Designing a small helical binder for ribosomal protein uL18

The target is large ribosomal subunit protein uL18 from the Parcubacteria group.

Target sequence: MKKQLQRQRRKQRTRAKIYGTTERPRLSVFRSLNHIYAQIINDEKSITLVSASDLELKKEKKAAKKELAREVGKLLASKAKDKKINQVVFDKSSFRYHGRVKELAEGAREGGLKF

Starting binder sequence: QSEEERLFEEMRRLIKEANAIIAGKRPASPREIRRLIRRMRRVARGNAELRRLFRMWRDELEQKIAQLEAAQ

All structures and binding effects described here are computed estimates that only experiments could confirm.

The first candidate carries Phe54Tyr, which is likely a wash. This position on the binder's third helix makes no lasting contact with the target with either ring, so the added hydroxyl seems to have nothing to offer the interface. The starting design remains the template, the best design so far and the one that receives the next edit.

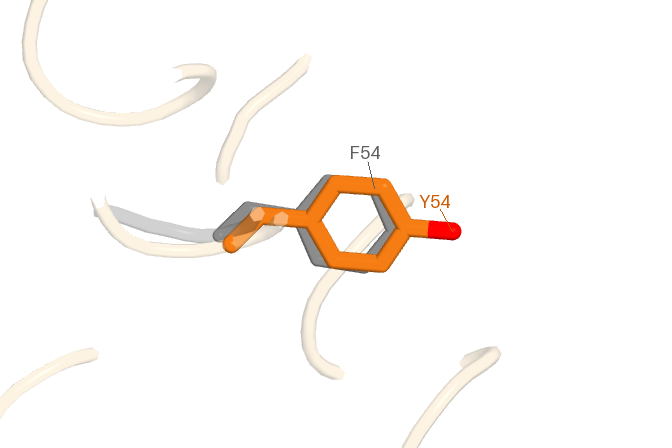
Phe54Tyr, with the old side chain in gray and the new one in orange; target residues, blue in close-ups, are too distant to be drawn here. Throughout, dashed lines are the polar contacts of just the one model drawn; a bond that most other predictions lack is treated as absent in the text.

As a result of Glu49Leu, much of the predicted affinity is lost. The binder's Glu49, also on helix 3, hydrogen bonds to the target's Ser32 and Tyr37. Leucine rests against target His35 and Tyr37, but its side chain cannot form either bond, and nonpolar contact appears to be a poor substitute.

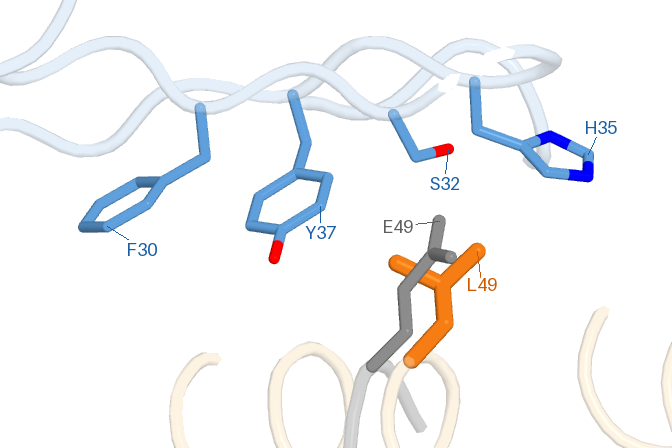
Glu49Leu beside target Phe30, Ser32, His35 and Tyr37.

If Leu53Arg goes ahead, the template is expected to be the better binder by far. The binder's Leu53 lies against target Tyr37, whereas the arginine variant cannot be placed reliably on the target. A charged group is probably hard to accommodate in this snug spot.

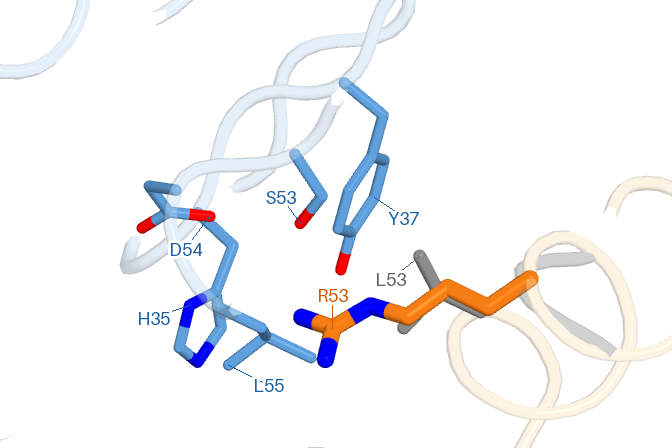
Leu53Arg laid onto the template's pose, near target His35, Tyr37 and Leu55.

What Phe8His does, basically, is cut predicted binding sharply. On the binder's first helix, both rings touch the target's His35 and Leu55, so the contacts do not explain the drop. One possibility is that the smaller, more polar histidine covers the leucine less well.

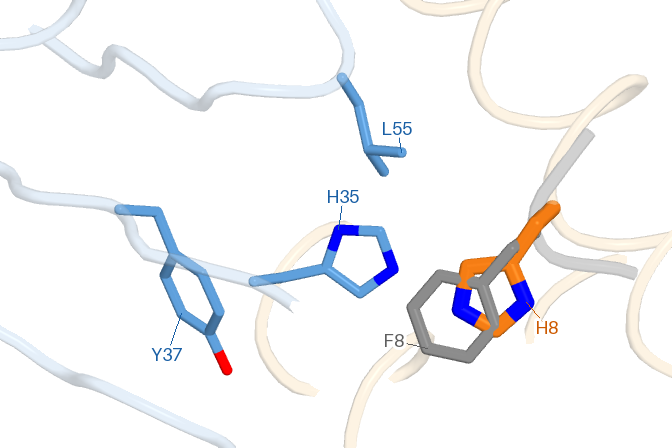
Phe8His next to target His35, Tyr37 and Leu55.

With Glu49Arg applied, binding is presumably reduced. Only a backbone hydrogen bond to target Tyr37 is left at this position, and the link to target Ser32 is gone. As with leucine, giving up the acid's hydrogen bonds looks costly.

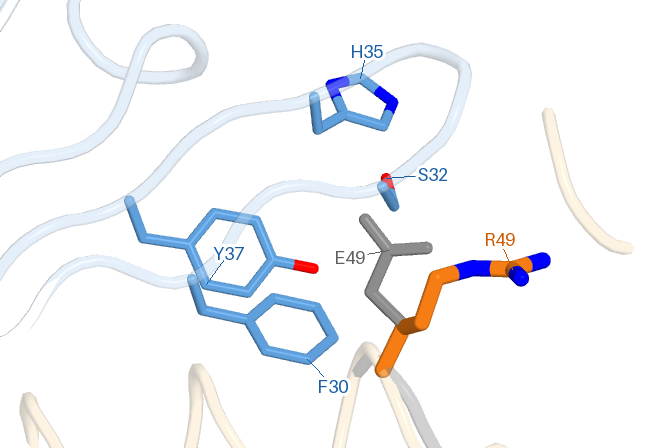
Glu49Arg with target Phe30, Ser32, His35 and Tyr37.

Adding Asn19Phe/Arg52Ile to the binder should make binding much weaker. In the template, Asn19 on helix 1 hydrogen bonds to target Glu56, and Arg52 on helix 3 lies against target Phe30 and Tyr37. With both turned hydrophobic, no dependable bound arrangement emerges, and the damage cannot be assigned to either edit.

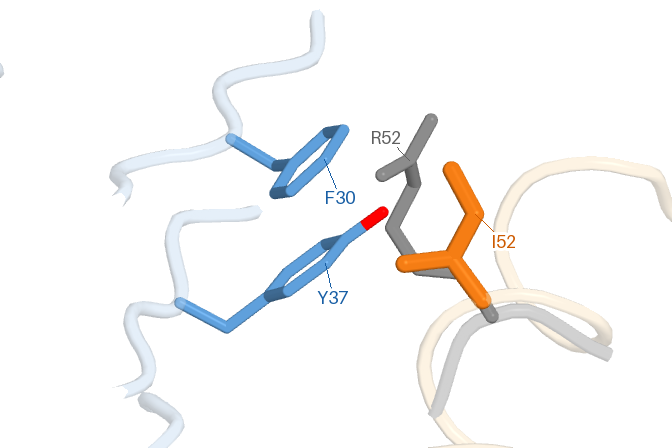
The Arg52Ile edit beside target Phe30 and Tyr37.

Arg12Leu is likely a major setback. From helix 1, the binder's Arg12 hydrogen bonds to the backbone of target Leu55 and Leu57, where a helix gives way to a loop. Arginine suits the carbonyls typically exposed at a helix end. Leucine's side chain has no donor for them, and the variant's position on the target becomes uncertain.

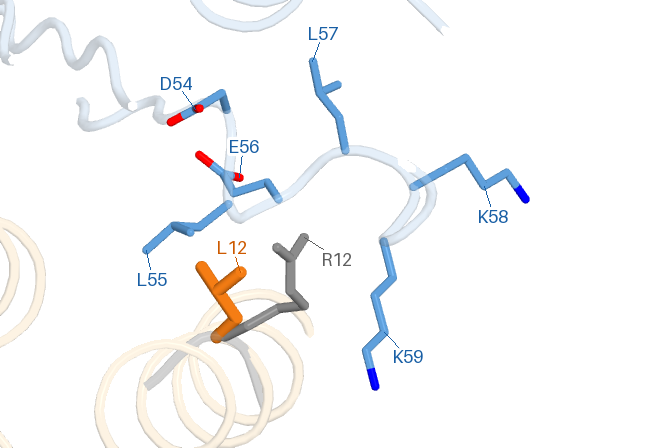
Arg12Leu superimposed on the template's pose, alongside target residues Asp54 through Lys59.

Leu53Ser results in a loss of computed affinity. Where leucine presses on target Tyr37, the small serine only grazes that ring and target Leu55. Elsewhere, the binder loses hydrogen bonds to target Thr48 and Ser51 and a salt bridge to target Lys59, suggesting that a gap here loosens the wider interface.

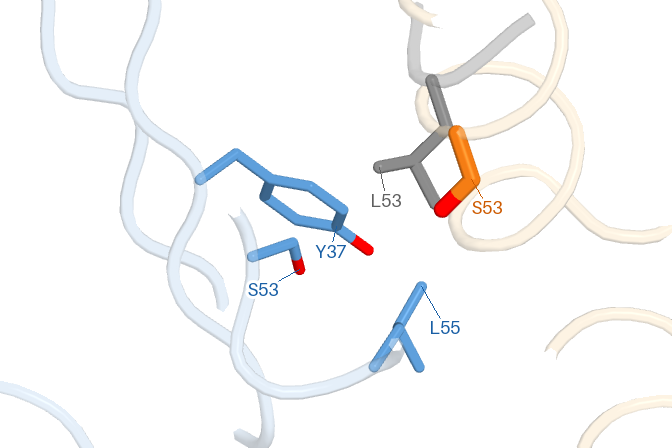
Leu53Ser facing target Tyr37, Ser53 and Leu55.

If Leu53Met goes ahead, the template is predicted to be outperformed. Methionine keeps the contact with target Tyr37 and extends to target His35 and Leu55. The binder's Glu49 also gains contact with that histidine, and its Asn19 gains a hydrogen bond to target Lys79. A long, flexible, nonpolar side chain seems to fill this space without serine's gap or arginine's charge. This candidate becomes the template.

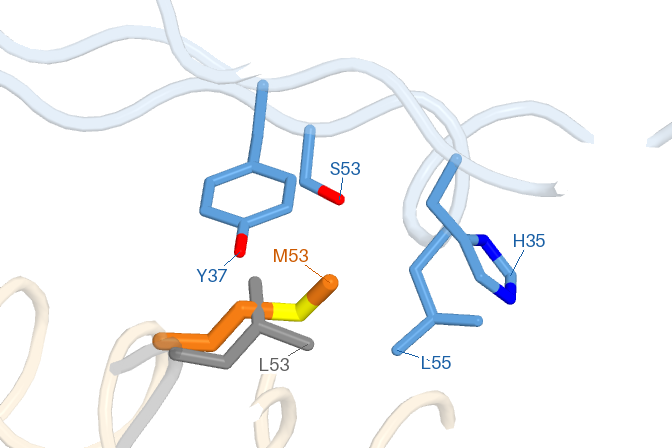
Leu53Met among target His35, Tyr37, Ser53 and Leu55.

The basic effect of Gln63Arg is to reduce modelled binding. Farther along helix 3, both side chains touch target Ile47 and hydrogen bond to the backbone of target Thr48. Arginine, however, brings a positive charge close to target Lys83, and repulsion is a plausible cause. The bond from binder Asn19 to target Lys79 also disappears.

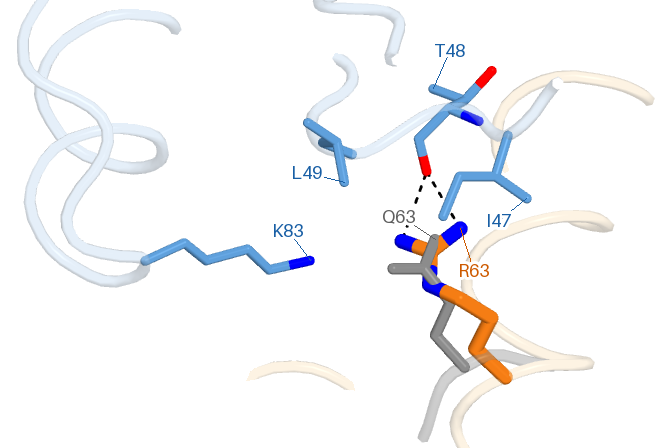
Gln63Arg near target Ile47, Thr48, Leu49 and Lys83.

With Met56Val in place, binding is presumably much reduced. The binder's Met56, in the middle of helix 3, spans Tyr37, Gln39 and Ser51 on the target's strands. Short, branched valine reaches only Gln39 of these, and binder Glu49 loses its hold on target Tyr37 too. Reach appears to matter here.

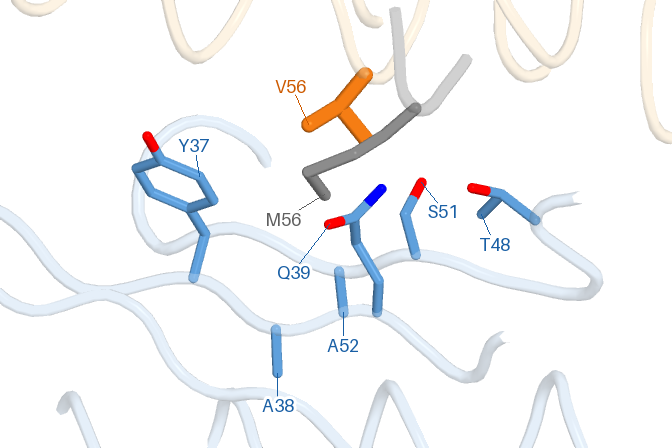
Met56Val over target Tyr37, Gln39 and Ser51.

Introducing Phe8Ala/Trp57Tyr should weaken binding. Alanine gives up target His35 and scarcely reaches target Leu55. The binder's Trp57 covers the target's Ser51, Ala52, Ser53 and Glu56, while tyrosine covers less but adds hydrogen bonds to the latter two. Those bonds apparently fail to offset the lost packing, though the two edits cannot be judged separately.

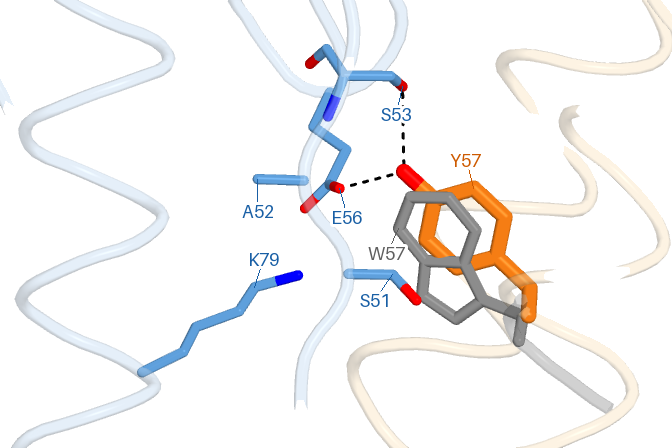
The Trp57Tyr edit against target Ser51, Ala52, Ser53 and Glu56.

Glu49Asp/Asp59Ser is likely an improvement. The binder's Asp49 keeps the hydrogen bonds to target Ser32 and Tyr37, and its Ser59 keeps the one to the backbone of target Thr48. Binder Glu60 gains contact with that threonine, while binder Met56 loses a backbone hydrogen bond to target Ser51. These small shifts do not clearly explain the gain. Shorter side chains may make the same bonds while sacrificing less freedom of motion, but neither edit can take the credit alone. Both join Leu53Met in the template.

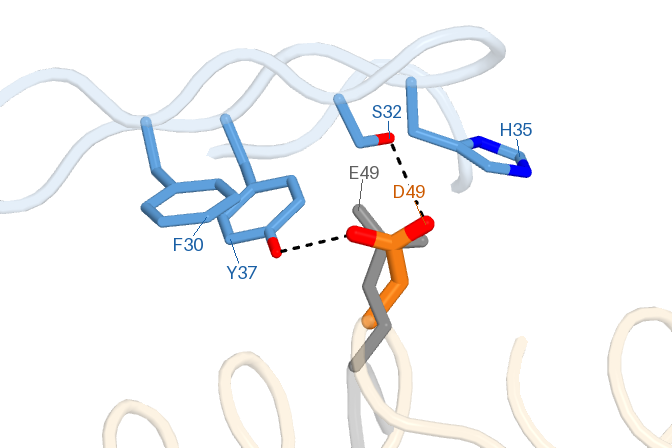
The Glu49Asp edit beside target Phe30, Ser32, His35 and Tyr37.

As a result of Arg12Phe, predicted affinity falls steeply. The ring cannot replace arginine's hydrogen bonds to the backbone of target Leu55 and Leu57, and the variant finds no trustworthy placement. Together with the leucine result, this suggests that hydrophobic bulk cannot stand in for those bonds.

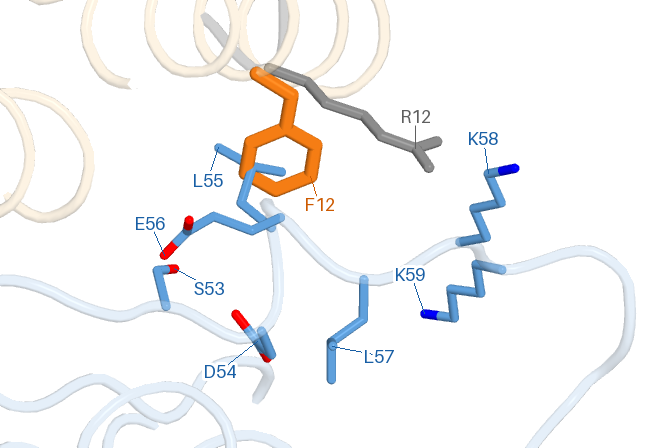
Arg12Phe overlaid on the template's pose, with target residues Ser53 through Lys59.

If Asn19Tyr is made, the template is expected to remain the better binder. Tyrosine still hydrogen bonds to target Glu56 and adds bonds to target Ser51. However, binder Trp57 loses contact with target Ser51 and Ala52, and binder Met53 with target His35. The larger residue seems to win its contacts at its neighbors' expense.

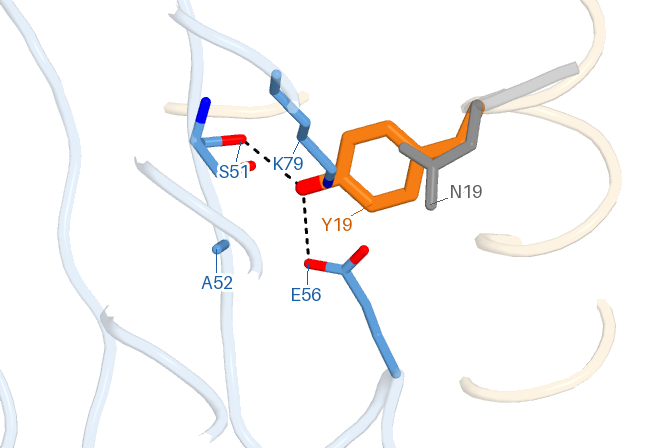
Asn19Tyr near target Ser51, Ala52, Glu56 and Lys79.

What Met56Tyr does, in essence, is lower predicted binding. The ring leaves target Tyr37 and Gln39 for the target strand running from Thr48 to Ser51, and the whole binder shifts. Its Glu5 picks up hydrogen bonds to target Asn34 and His35, but its Asp49 loses target Ser32 and its Ile15 loses target Glu56. A rigid ring probably cannot settle where methionine does.

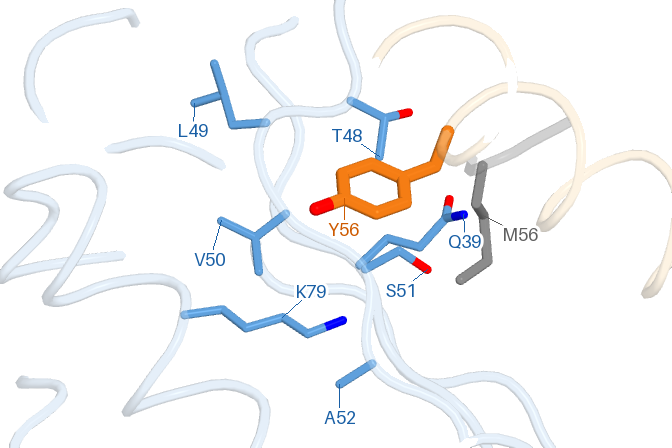
Met56Tyr with target Gln39 and the stretch from Thr48 to Ala52.

With Arg52Ala/Ser59Thr applied, binding is presumably far weaker. Alanine still touches target Tyr37 but lacks the reach that lets arginine lie against target Phe30 as well. Threonine loses serine's hydrogen bond to the backbone of target Thr48 and only brushes that residue. Either loss, or both, could be responsible.

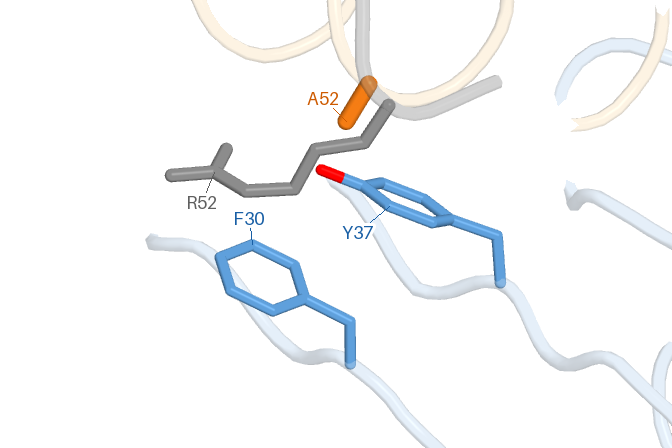
The Arg52Ala edit facing target Phe30 and Tyr37.

Adding Asn19Lys should make binding much weaker. Lysine replaces the hydrogen bond to target Glu56 with a salt bridge, which looks attractive in isolation. Yet binder Trp57 loses its packing against target Ser51, Ala52 and Ser53. As with tyrosine, a longer side chain here appears to unseat the tryptophan.

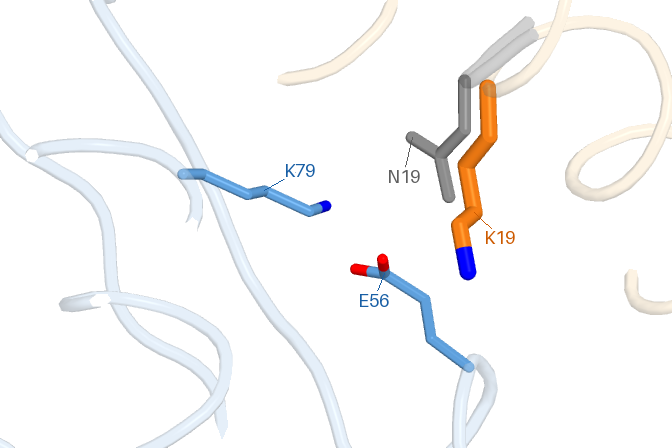
Asn19Lys beside target Glu56 and Lys79.

Asp49Asn/Met56Trp is likely a large setback. Asparagine still bonds to target Tyr37 but no longer to target Ser32. Tryptophan, like tyrosine before it, abandons target Tyr37 and Gln39 for the strand around target Val50. The binder shifts, its Met53 losing target His35 and its Trp57 losing target Ser51. The resemblance to Met56Tyr suggests that the ring contributes, but each edit's share is unknown.

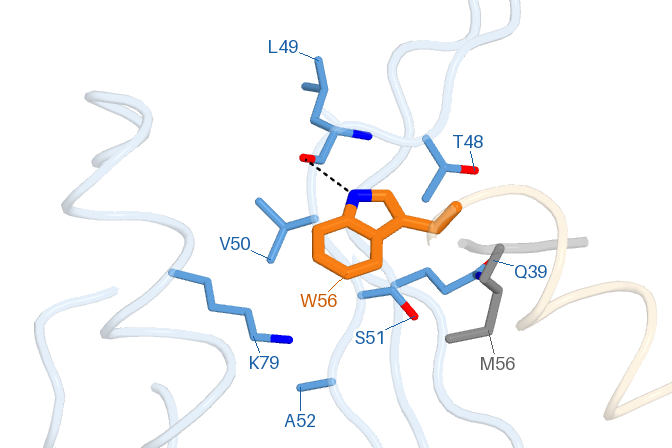
The Met56Trp edit with target Gln39 and the stretch from Thr48 to Ala52.

The best design overall carries Glu49Asp/Leu53Met/Asp59Ser. It is predicted to bind far better than the starting design, and its interface is modelled with confidence.

Final binder sequence: QSEEERLFEEMRRLIKEANAIIAGKRPASPREIRRLIRRMRRVARGNADLRRMFRMWRSELEQKIAQLEAAQ

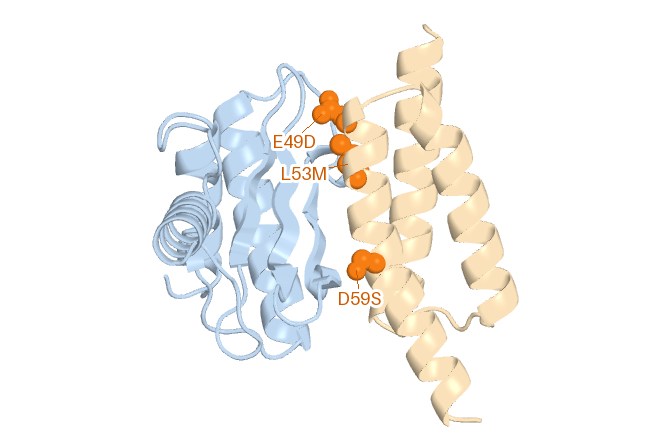
The final complex, with the target in pale blue, the binder in pale orange and the side chains from Glu49Asp/Leu53Met/Asp59Ser as orange spheres.

Against this target, the predictions favor flexible nonpolar side chains at the center of binder helix 3. Methionine at 53 reaches target His35, Tyr37 and Leu55, and methionine at 56 spans target Tyr37, Gln39 and Ser51. Broad packing surrounds them, from binder Phe8 on target His35 and Leu55, binder Trp57 along target Ser51 to Ser53, and binder Arg52 on target Phe30 and Tyr37. The evidence for Trp57 and Arg52 comes only from paired edits.

Around that center, the predictions favor well-fitted polar groups on the binder: arginine at 12 for the backbone of target Leu55 and Leu57, a compact asparagine at 19 for target Glu56, and an acid at 49 for target Ser32 and Tyr37, best as aspartate combined with serine at 59. That serine and a neutral glutamine at 63 hold the backbone of target Thr48. Binder Glu60, never edited, bonds to target Ser51 and Lys83.

The predictions disfavor hydrophobic replacements for these hydrogen bonding residues, a small polar or positively charged residue at 53, a short branched or aromatic one at 56, and positive charge near target Lys83. They also disfavor longer side chains at 19, where a new bond comes at the cost of packing the binder already has.